Nanobody substitutions against a cytidyltransferase-like domain

The target was a cytidyltransferase-like domain-containing protein from a marine sediment metagenome. All structures and all outcomes described here were computed, not measured in an experiment.

Target sequence: MKTVMISGYFDPFHYAHLEYIKKASKLGDNLVCVVSDDKQARMKKGKANEPADKRAEIIDLILMGLGVQHTVYVNTIDETTYVAKVLRQIFPDIFCRGSDKAIEDMPPDEREACEELDIEIVHLDGVQAHGSDFV

Starting nanobody sequence, numbered sequentially along the chain shown: QVQLQESGGGLVQPGGSLRLSCAASGLTYKIYAFSWYRQAPGKERELVATTQSGGIFTQYADSVKGRFTISRDNAKNTVSLQMNSLKPEDTAVYYCNLLVRPRGEYEDYWGQGTQVTVSS

Computed backbone of the complex, before any changes:
């Protein structure tokens, strides 16, 4: 079963997030949606607009409505704003990143995880909206 | 060399319970997935349960949902199958399967199997 991992704050959730999720879900059989916890949101953005458990509930209901086989995971194990520890724990086949991010800007520990575990990195193209809302 | 040691099979009456265990040793690569398969006499081997993504994902055959629970102990490289409310149709040889993904290509390893017999 091919597992695709995405990550993000989803705070608040908006339509560009939905398009990203739909594209990622087509790359495999199973989607893991990693939601940054409130501590990570405060470190990155200065605040969390909604609690992580509420953000995760919204995403879970959307994925159920889309008929996507999935798990929504709130990241409580990474102490930075990155996802290297959860990436290693999930061990996906594909890790998706937004098309606005260069591979050279990938945090070293995330790149190392993908290289060591041979995780394919896919940048999702075709998002027509500008923005850095994706992780 | 990778070795899988299964245990916990046996004879049990309908409605009874058994717990299967499988320990992996000799690993060179991180475990991608653990699975339990079964093969009844005259039938093809079928997937019973699988666990992957460090235990985050589990899947079950429809025939065992709500009765069987797969779990793994990542520290001991062990997978277990708790089988409750056993039925005669659960009678089979149960196989542990281990999947690794060296260099993006899947390799699997099989245990020797343990017999489960559900009979009055």
């Amino acid at each position: 079963m091919k597992t695709v991992m995405i990550s993000g704050y989803f705070d608040p959730f908006h339509y560009a997030h939905l398009e990203y999720i739909k594209k990622a879900s087509k790359l495999g059989d199973n989607l893991v949606c990693v939601v940054s916890d409130d501590k990570q949101a405060r470190m990155k953005k200065g605040k969390a607009n909604e609690p992580a458990d509420k953000r995760a509930e919204i995403i879970d209901l959307i994925l159920m409505g889309l008929g996507v086989q999935h798990t929504v995971y709130v990241n409580t194990i990474d102490e930075t704003t990155y996802v290297a520890k959860v990436l290693r724990q999930i061990f996906p086949d594909i890790f998706c990143r937004g098309s606005d991010k260069a591979i050279e800007d990938m945090p070293p520990d995330e790149r190392e995880a993908c290289e060591e575990l041979d995780i394919e990195i896919v940048h999702l193209d075709g998002v027509q909206a500008h923005g850095s809302d994706f992780v | 060399q990778v070795q899988l040691q299964e245990s916990g099979g046996g004879l049990v009456q309908p409605g009874g319970s058994l717990r299967l265990s499988c320990a992996a040793s000799g690993l060179t690569y991180k475990i991608y997935a653990f699975s339990w398969y079964r093969q009844a006499p005259g039938k093809e081997r079928e997937l019973v349960a699988t666990t992957q993504s460090g235990g985050i994902f589990t899947q079950y055959a429809d025939s065992v949902k709500g009765r069987f629970t797969i779990s793994r102990d990542n520290a001991k490289n062990t997978v277990s199958l708790q089988m409750n409310s056993l039925k005669p149709e659960d009678t089979a040889v149960y196989y542990c399967n281990l999947l690794v993904r060296p260099r993006g290509e899947y390799e699997d390893y099989w245990g020797q199997g343990t017999q489960v017999t559900v009979s009055s």

1. The first candidate carried Q52L. Gln52, in CDR2, used its side chain to hydrogen-bond to target Thr3 and to the backbone of target Met1. Computed binding went down, and the parent sequence was retained. The model gave no dependable placement for Leu52, so its own contacts are unknown. A nonpolar leucine probably could not replace the two hydrogen bonds made by the glutamine.

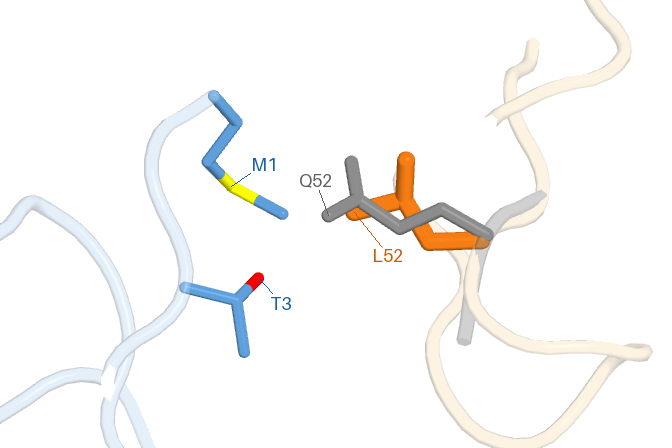
Q52L, laid onto the earlier design's pose, with the old side chain in gray, the new one in orange and target residues Met1 and Thr3 in blue. Dashes in these pictures mark polar contacts in a single prediction; the text counts only contacts that most of the models share.

2. S53G altered the neighboring CDR2 position. Ser53 lay against target Ile90 and hydrogen-bonded to its backbone. The glycine variant was a better predicted binder and became the new parent sequence. Gly53 itself only grazed Gln89 and Ile90, and Gln52 lost its hydrogen bonds to Met1 and Thr3. Nearby, Ile56 moved from Thr71 onto Gln89, while Arg101 gained contact with Phe91. The contacts do not clearly account for the gain, although the smaller residue may have let the loop settle differently.

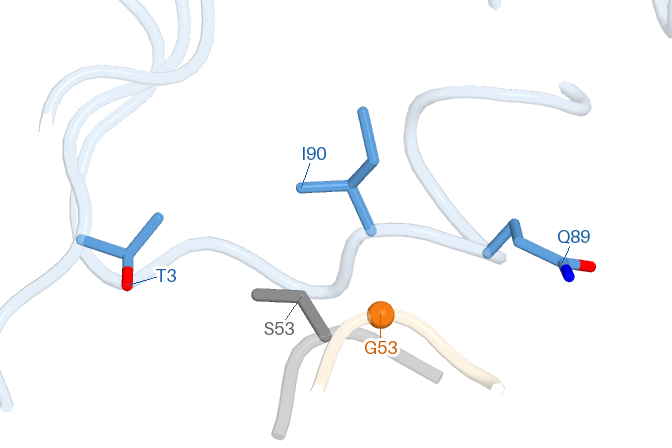
S53G, shown with target residues Thr3, Gln89 and Ile90.

3. The next candidate combined Y32K in CDR1 with R101P in CDR3. Tyr32 touched target Phe91 and Asp93, and hydrogen-bonded to Asp93 and to the backbone of Met1. Arg101 formed a salt bridge with Asp93, lay against Phe91, and hydrogen-bonded to the backbone of Pro92, Leu117 and Asp118. Computed binding fell sharply, and the parent sequence stood. Neither new residue was placed reliably. Proline cannot supply arginine's positive charge, which may have contributed, but the two effects could not be separated.

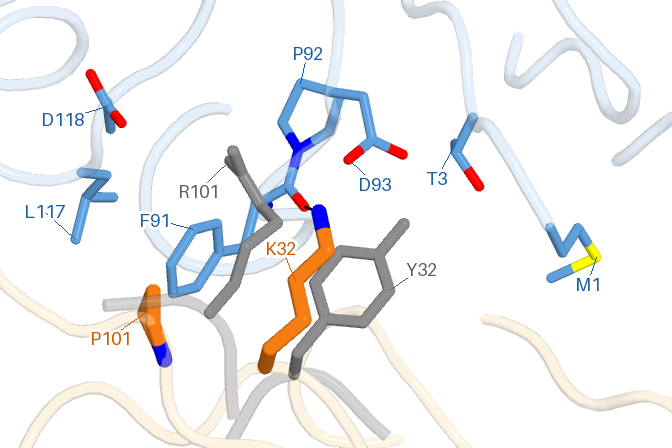
Y32K and R101P, shown with target residues Met1, Thr3, Phe91, Pro92, Asp93, Leu117 and Asp118.

4. Y32V was then paired with P102M. Tyr32 had the Phe91, Asp93 and Met1 contacts just described, whereas Pro102, in CDR3, only brushed target Asp118. This was a much poorer predicted binder and was not carried forward. No reliable position was obtained for either Val32 or Met102. Valine lacks the hydroxyl and the aromatic ring of tyrosine, a plausible cause, though the pairing left the share of each substitution open.

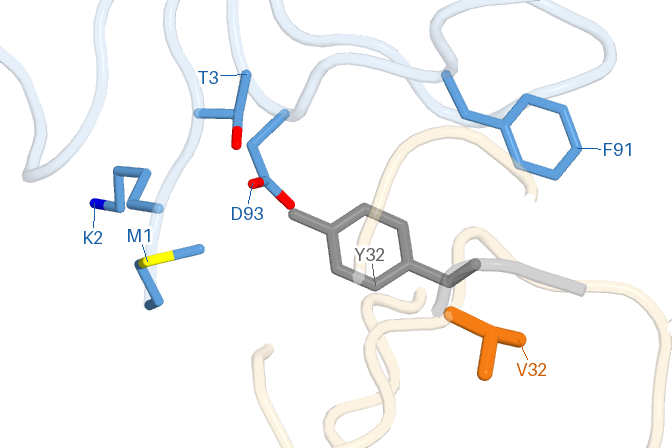
Y32V, shown with target residues Met1, Lys2, Thr3, Phe91 and Asp93.

5. G54K placed a long, charged side chain in CDR2, where Gly54 lightly touched target Gln89. Computed binding went down by a large margin, so the parent sequence kept its glycine. Lys54 had no trustworthy modelled position. The likeliest reason is size: glycine has no side chain, and there may have been little room for one beside Gln89.

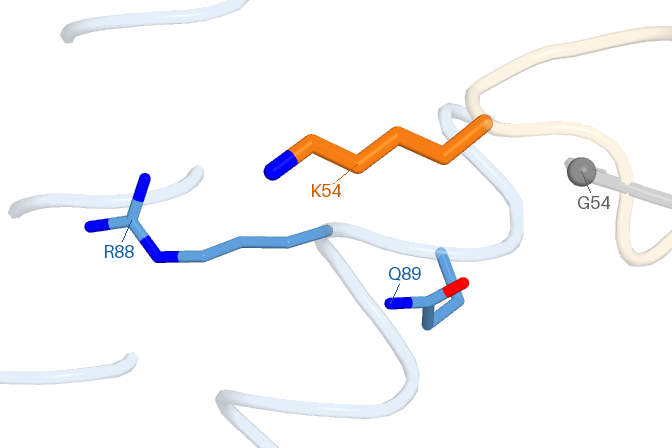
G54K, shown with target residues Arg88 and Gln89.

6. Another pair joined Y32T in CDR1 to Y106K in CDR3. Tyr32 contacted Phe91, Asp93 and the backbone of Met1, while Tyr106 hydrogen-bonded to Asp93, so both tyrosines served the same acidic target residue. The double variant was a far poorer predicted binder, and the parent sequence remained. Neither replacement was placed with confidence. Threonine keeps a hydroxyl but has no aromatic ring, which may have weakened the contact with Phe91; the effect of Y106K alone remained unknown.

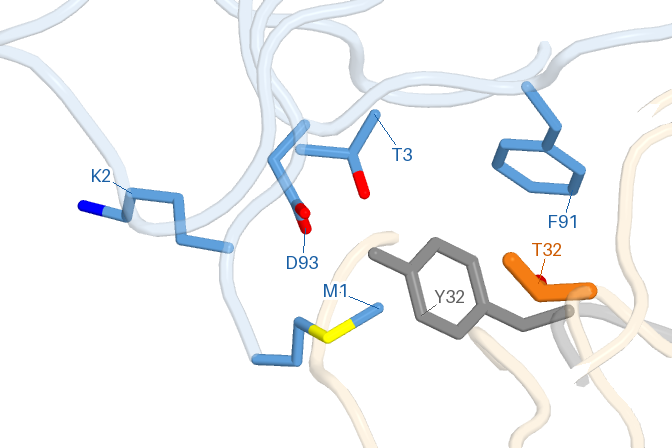
Y32T, shown with target residues Met1, Lys2, Thr3, Phe91 and Asp93.

7. L99E changed a CDR3 residue that had no lasting contact with the target. Computed binding nevertheless went down, and leucine was kept. Glu99 made no lasting contact either. Arg101 lost its hydrogen bonds to the backbone of Pro92 and Leu117, while Gln52 gained contact with Met1 and Phe57 with Thr3. The effect was therefore probably indirect, with a charged residue suiting this part of the loop less well than a nonpolar one.

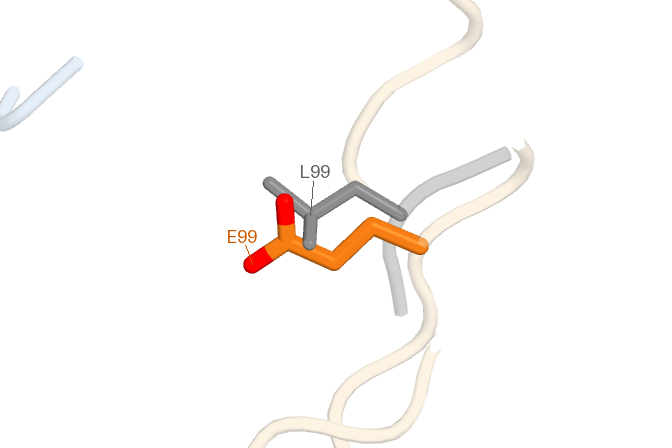
L99E, with no target residue close enough to be drawn.

8. Two adjacent CDR2 residues were enlarged together by Q52Y and G53W. In the parent sequence Gln52 lightly touched Met1 and Thr3, and Gly53 did the same with Gln89 and Ile90. The candidate was a far poorer predicted binder and was dropped. Neither aromatic residue had a reliable modelled position. Their combined bulk may have been too great for this part of the interface, but the result did not show which substitution mattered more.

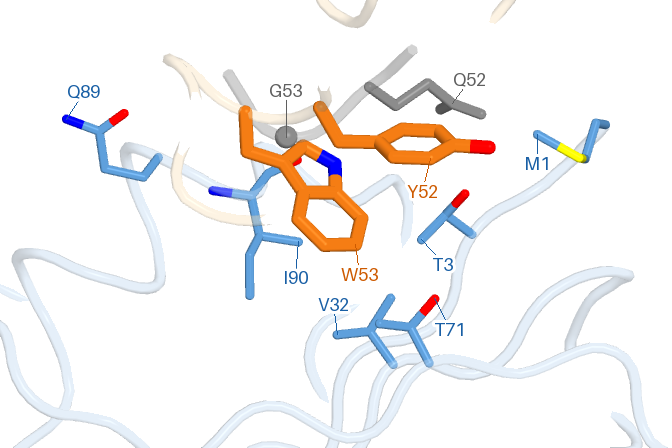
Q52Y and G53W, shown with target residues Met1, Thr3, Val32, Thr71, Gln89 and Ile90.

9. K30V in CDR1 was combined with G54N in CDR2. Lys30 lay against target Phe91 and Leu117; Gly54 lightly touched Gln89. Computed binding dropped heavily, leaving the parent sequence in place. Val30 and Asn54 both lacked a dependable placement. Asparagine, like the lysine tried earlier, added a side chain at position 54, which may have been unfavorable, while the contribution of K30V could not be isolated.

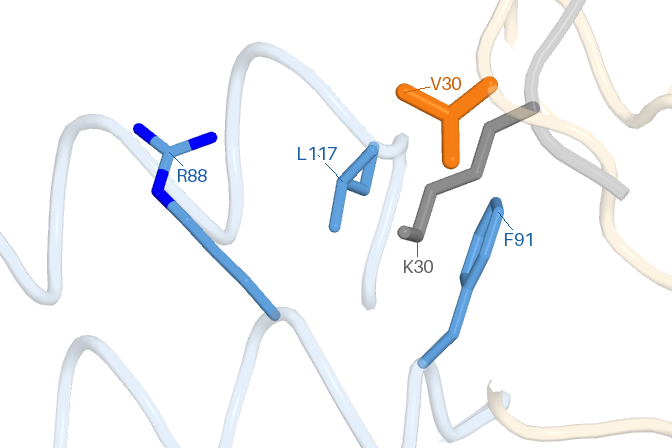
K30V, shown with target residues Arg88, Phe91 and Leu117.

10. The next candidate carried I56K in CDR2 and R101L in CDR3. Ile56 rested on target Tyr73 and Gln89. Arg101 held its salt bridge with Asp93, its contact with Phe91 and its hydrogen bonds to the backbone of Pro92, Leu117 and Asp118. This was a much poorer predicted binder, and neither substitution was kept. Both new side chains were left without a reliable position. The pair put a charge where a nonpolar residue had been and removed one that faced Asp93, either of which could have been costly.

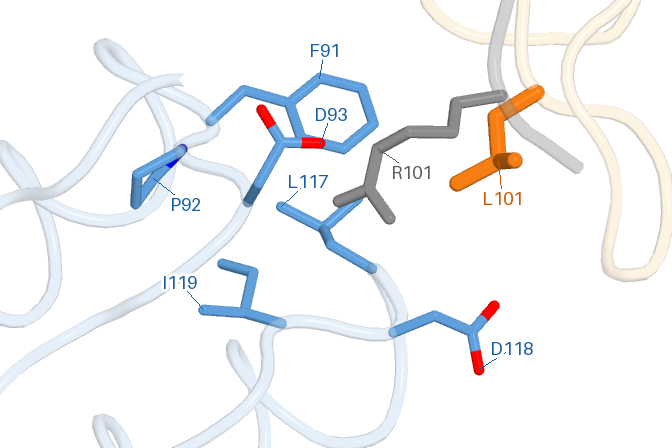
R101L, laid onto the earlier design's pose, with target residues Phe91, Pro92, Asp93, Leu117, Asp118 and Ile119.

11. K30Q and F57Y were tried together. Lys30 touched Phe91 and Leu117, and Phe57, in CDR2, lay against target Val32 and Thr71. Computed binding was essentially unchanged, and the parent sequence was retained. Gln30 kept both contacts and added a hydrogen bond to the backbone of Arg88, and Tyr57 kept both of its own. Elsewhere, Tyr32 lost its hydrogen bond to the backbone of Met1, and Arg101 lost the one to the backbone of Pro92. These gains and losses may roughly have balanced.

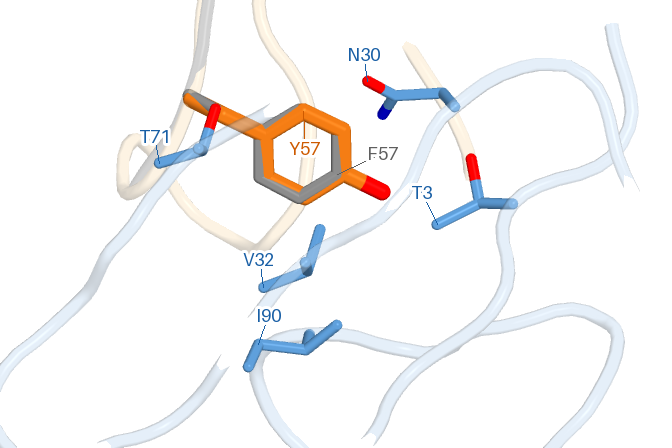
F57Y, shown with target residues Thr3, Asn30, Val32, Thr71 and Ile90.

12. Y32W was paired with R103Y. Tyr32 had its usual contacts with Phe91, Asp93 and the backbone of Met1, and Arg103, in CDR3, hydrogen-bonded to Asp118 through its own backbone. The outcome was a far poorer predicted binder, so the parent sequence stood. Neither new residue was placed reliably. Tryptophan is aromatic but larger than tyrosine and has no hydroxyl, which may explain part of the loss; R103Y may also have contributed.

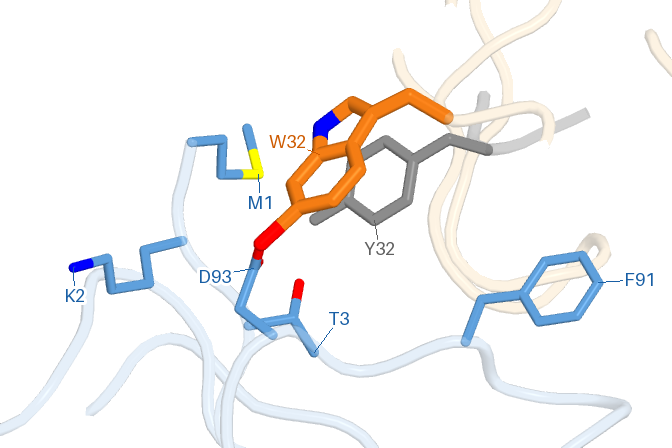
Y32W, shown with target residues Met1, Lys2, Thr3, Phe91 and Asp93.

13. Y32V was next tested by itself, again replacing the tyrosine that contacted Phe91, Asp93 and the backbone of Met1. Computed binding went down greatly, and tyrosine was kept. Val32 had no dependable modelled position. The single substitution was thus enough for a large predicted loss without P102M, consistent with a need for the hydroxyl and ring together.

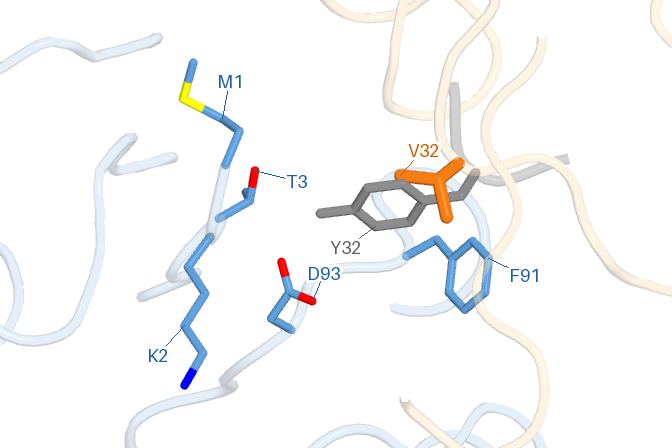
Y32V, shown with target residues Met1, Lys2, Thr3, Phe91 and Asp93.

14. Q52L returned, now in the Gly53 background and together with F57V. Gln52 only grazed Met1 and Thr3, while Phe57 lay against Val32 and Thr71. Computed binding went up by a large margin, and both substitutions entered the parent sequence. Leu52 lightly touched Met1, Thr3, Asn30, Val32, Gln89 and Ile90. Val57 kept its two contacts and added Tyr73 and Ile90. Gln59 left Met1 but gained hydrogen bonds to Asn30 and Thr71, and Arg101 lost its bond to the backbone of Pro92. The broader nonpolar contact probably helped, although the two contributions could not be separated.

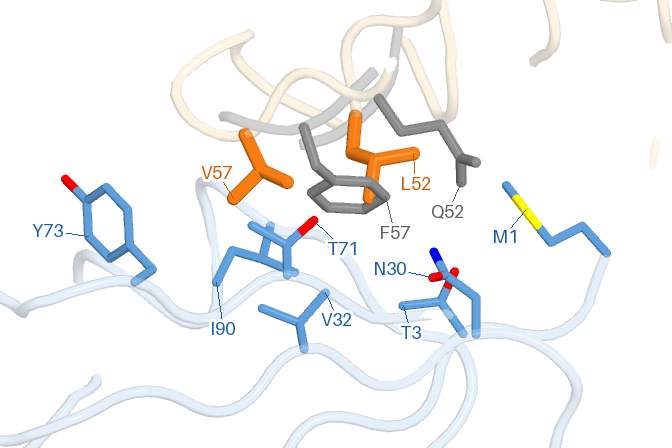
Q52L and F57V, shown with target residues Met1, Thr3, Asn30, Val32, Thr71, Tyr73 and Ile90.

15. L99E was repeated in this new parent sequence, where Leu99 still had no lasting target contact. It gave a far poorer predicted binder and was rejected. Glu99 only skimmed Met1. Thr58 gained a backbone hydrogen bond to Thr71, and Gln59 gained contact with Thr71, but Tyr32 lost its contacts with Asp93 and Arg101 lost Phe91. A charge at position 99 may have disturbed those more important residues indirectly.

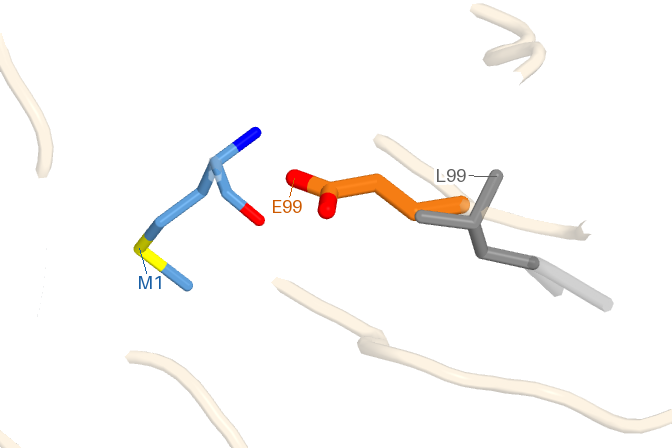
L99E, shown with target residue Met1.

16. R103N shortened a CDR3 side chain and removed its charge. Arg103 made only slight contact with Asp118. Computed binding stayed about the same, and arginine was retained. Asn103 touched Asp118 just as lightly, so the arginine's charge probably contributed little here.

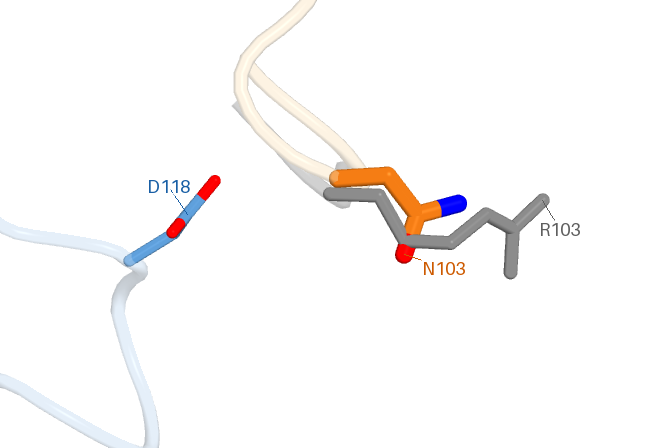
R103N, shown with target residue Asp118.

17. F34M in CDR1 accompanied a second test of G54K. Phe34 had no lasting target contact, while Gly54 shared a backbone-to-backbone hydrogen bond with Gln89. The candidate was a much poorer predicted binder, and the parent sequence was unchanged. Lys54 kept that bond and also lay against Gln89 and Phe91. Gln59 gained a hydrogen bond to Gln69 and Tyr106 touched Asp93, but Tyr32 lost its Asp93 contacts and Arg101 its contact with Phe91. The added bulk at position 54 may have displaced better contacts, though F34M could also have played a part.

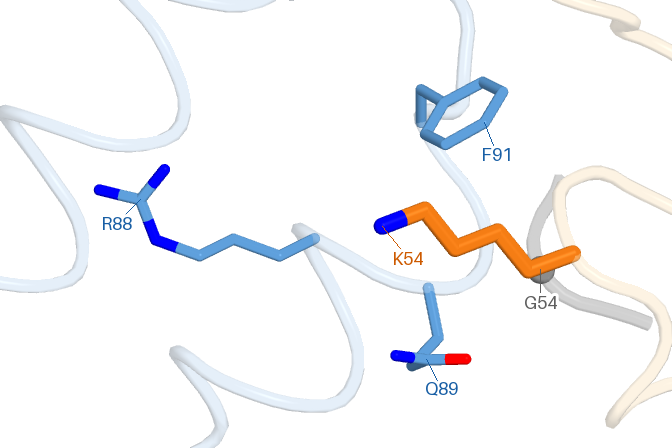
G54K, shown with target residues Arg88, Gln89 and Phe91.

18. The last candidate joined I31L in CDR1 to G54V in CDR2. Ile31 lightly touched Phe91, and Gly54 held its backbone hydrogen bond with Gln89. Computed binding fell steeply, and neither substitution was kept. Leu31 and Val54 had no reliable placement. Valine is uncharged, so size again seemed the simpler explanation at position 54, with the effect of I31L unresolved.

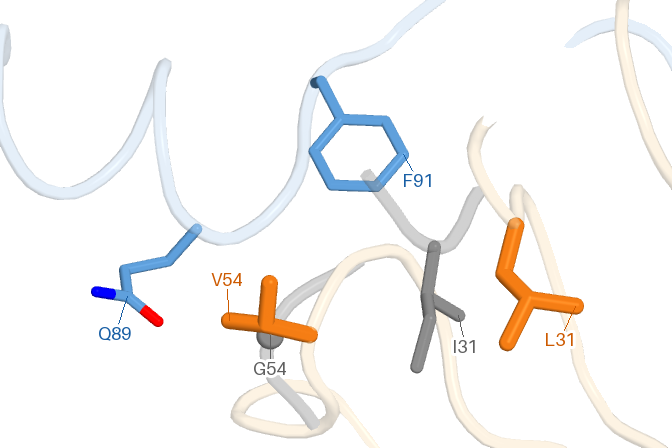
I31L and G54V, shown with target residues Gln89 and Phe91.

The best predicted binder was therefore the candidate from trial 14, which carried Q52L, S53G and F57V and was far better by computation than the starting nanobody.

Final nanobody sequence: QVQLQESGGGLVQPGGSLRLSCAASGLTYKIYAFSWYRQAPGKERELVATTLGGGIVTQYADSVKGRFTISRDNAKNTVSLQMNSLKPEDTAVYYCNLLVRPRGEYEDYWGQGTQVTVSS

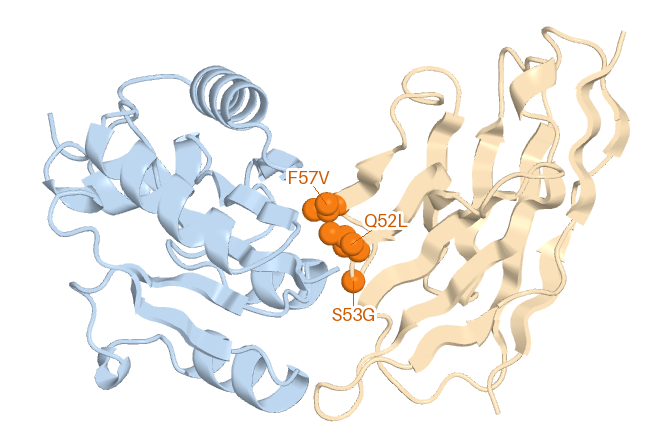
The whole final complex, with the target in pale blue, the binder in pale orange and the side chains that differ from the start as orange spheres.

Taken together, the predictions favored a binder that met target Asp93 and Phe91 with Tyr32 and Arg101. Tyrosine at position 32 had the firmest support: valine alone caused a large predicted loss, and lysine, threonine and tryptophan all did poorly in pairs. Arg101 offered a positive charge to Asp93, but it was only ever replaced alongside another residue, so its separate value remained an inference. The same caution applied to Tyr106, which also hydrogen-bonded to Asp93.

In CDR2, the predictions favored glycine at positions 53 and 54. S53G helped by itself, G54K alone was strongly unfavorable, and asparagine and valine at position 54 also failed in pairs. Around target Val32, Thr71, Tyr73 and Ile90, they favored compact nonpolar side chains: Val57 and Leu52 did well together once Gly53 was present, whereas Leu52 alone had been unfavorable beside Ser53. Ile56 fitted the same pattern, but lysine there was tested only with R101L.

Some positions were more forgiving. Asparagine replaced Arg103 with little predicted effect, and glutamine at position 30 was tolerated alongside F57Y. The predictions advised against a negative charge at position 99, even though Leu99 scarcely met the target, and against bulk beside Gln89.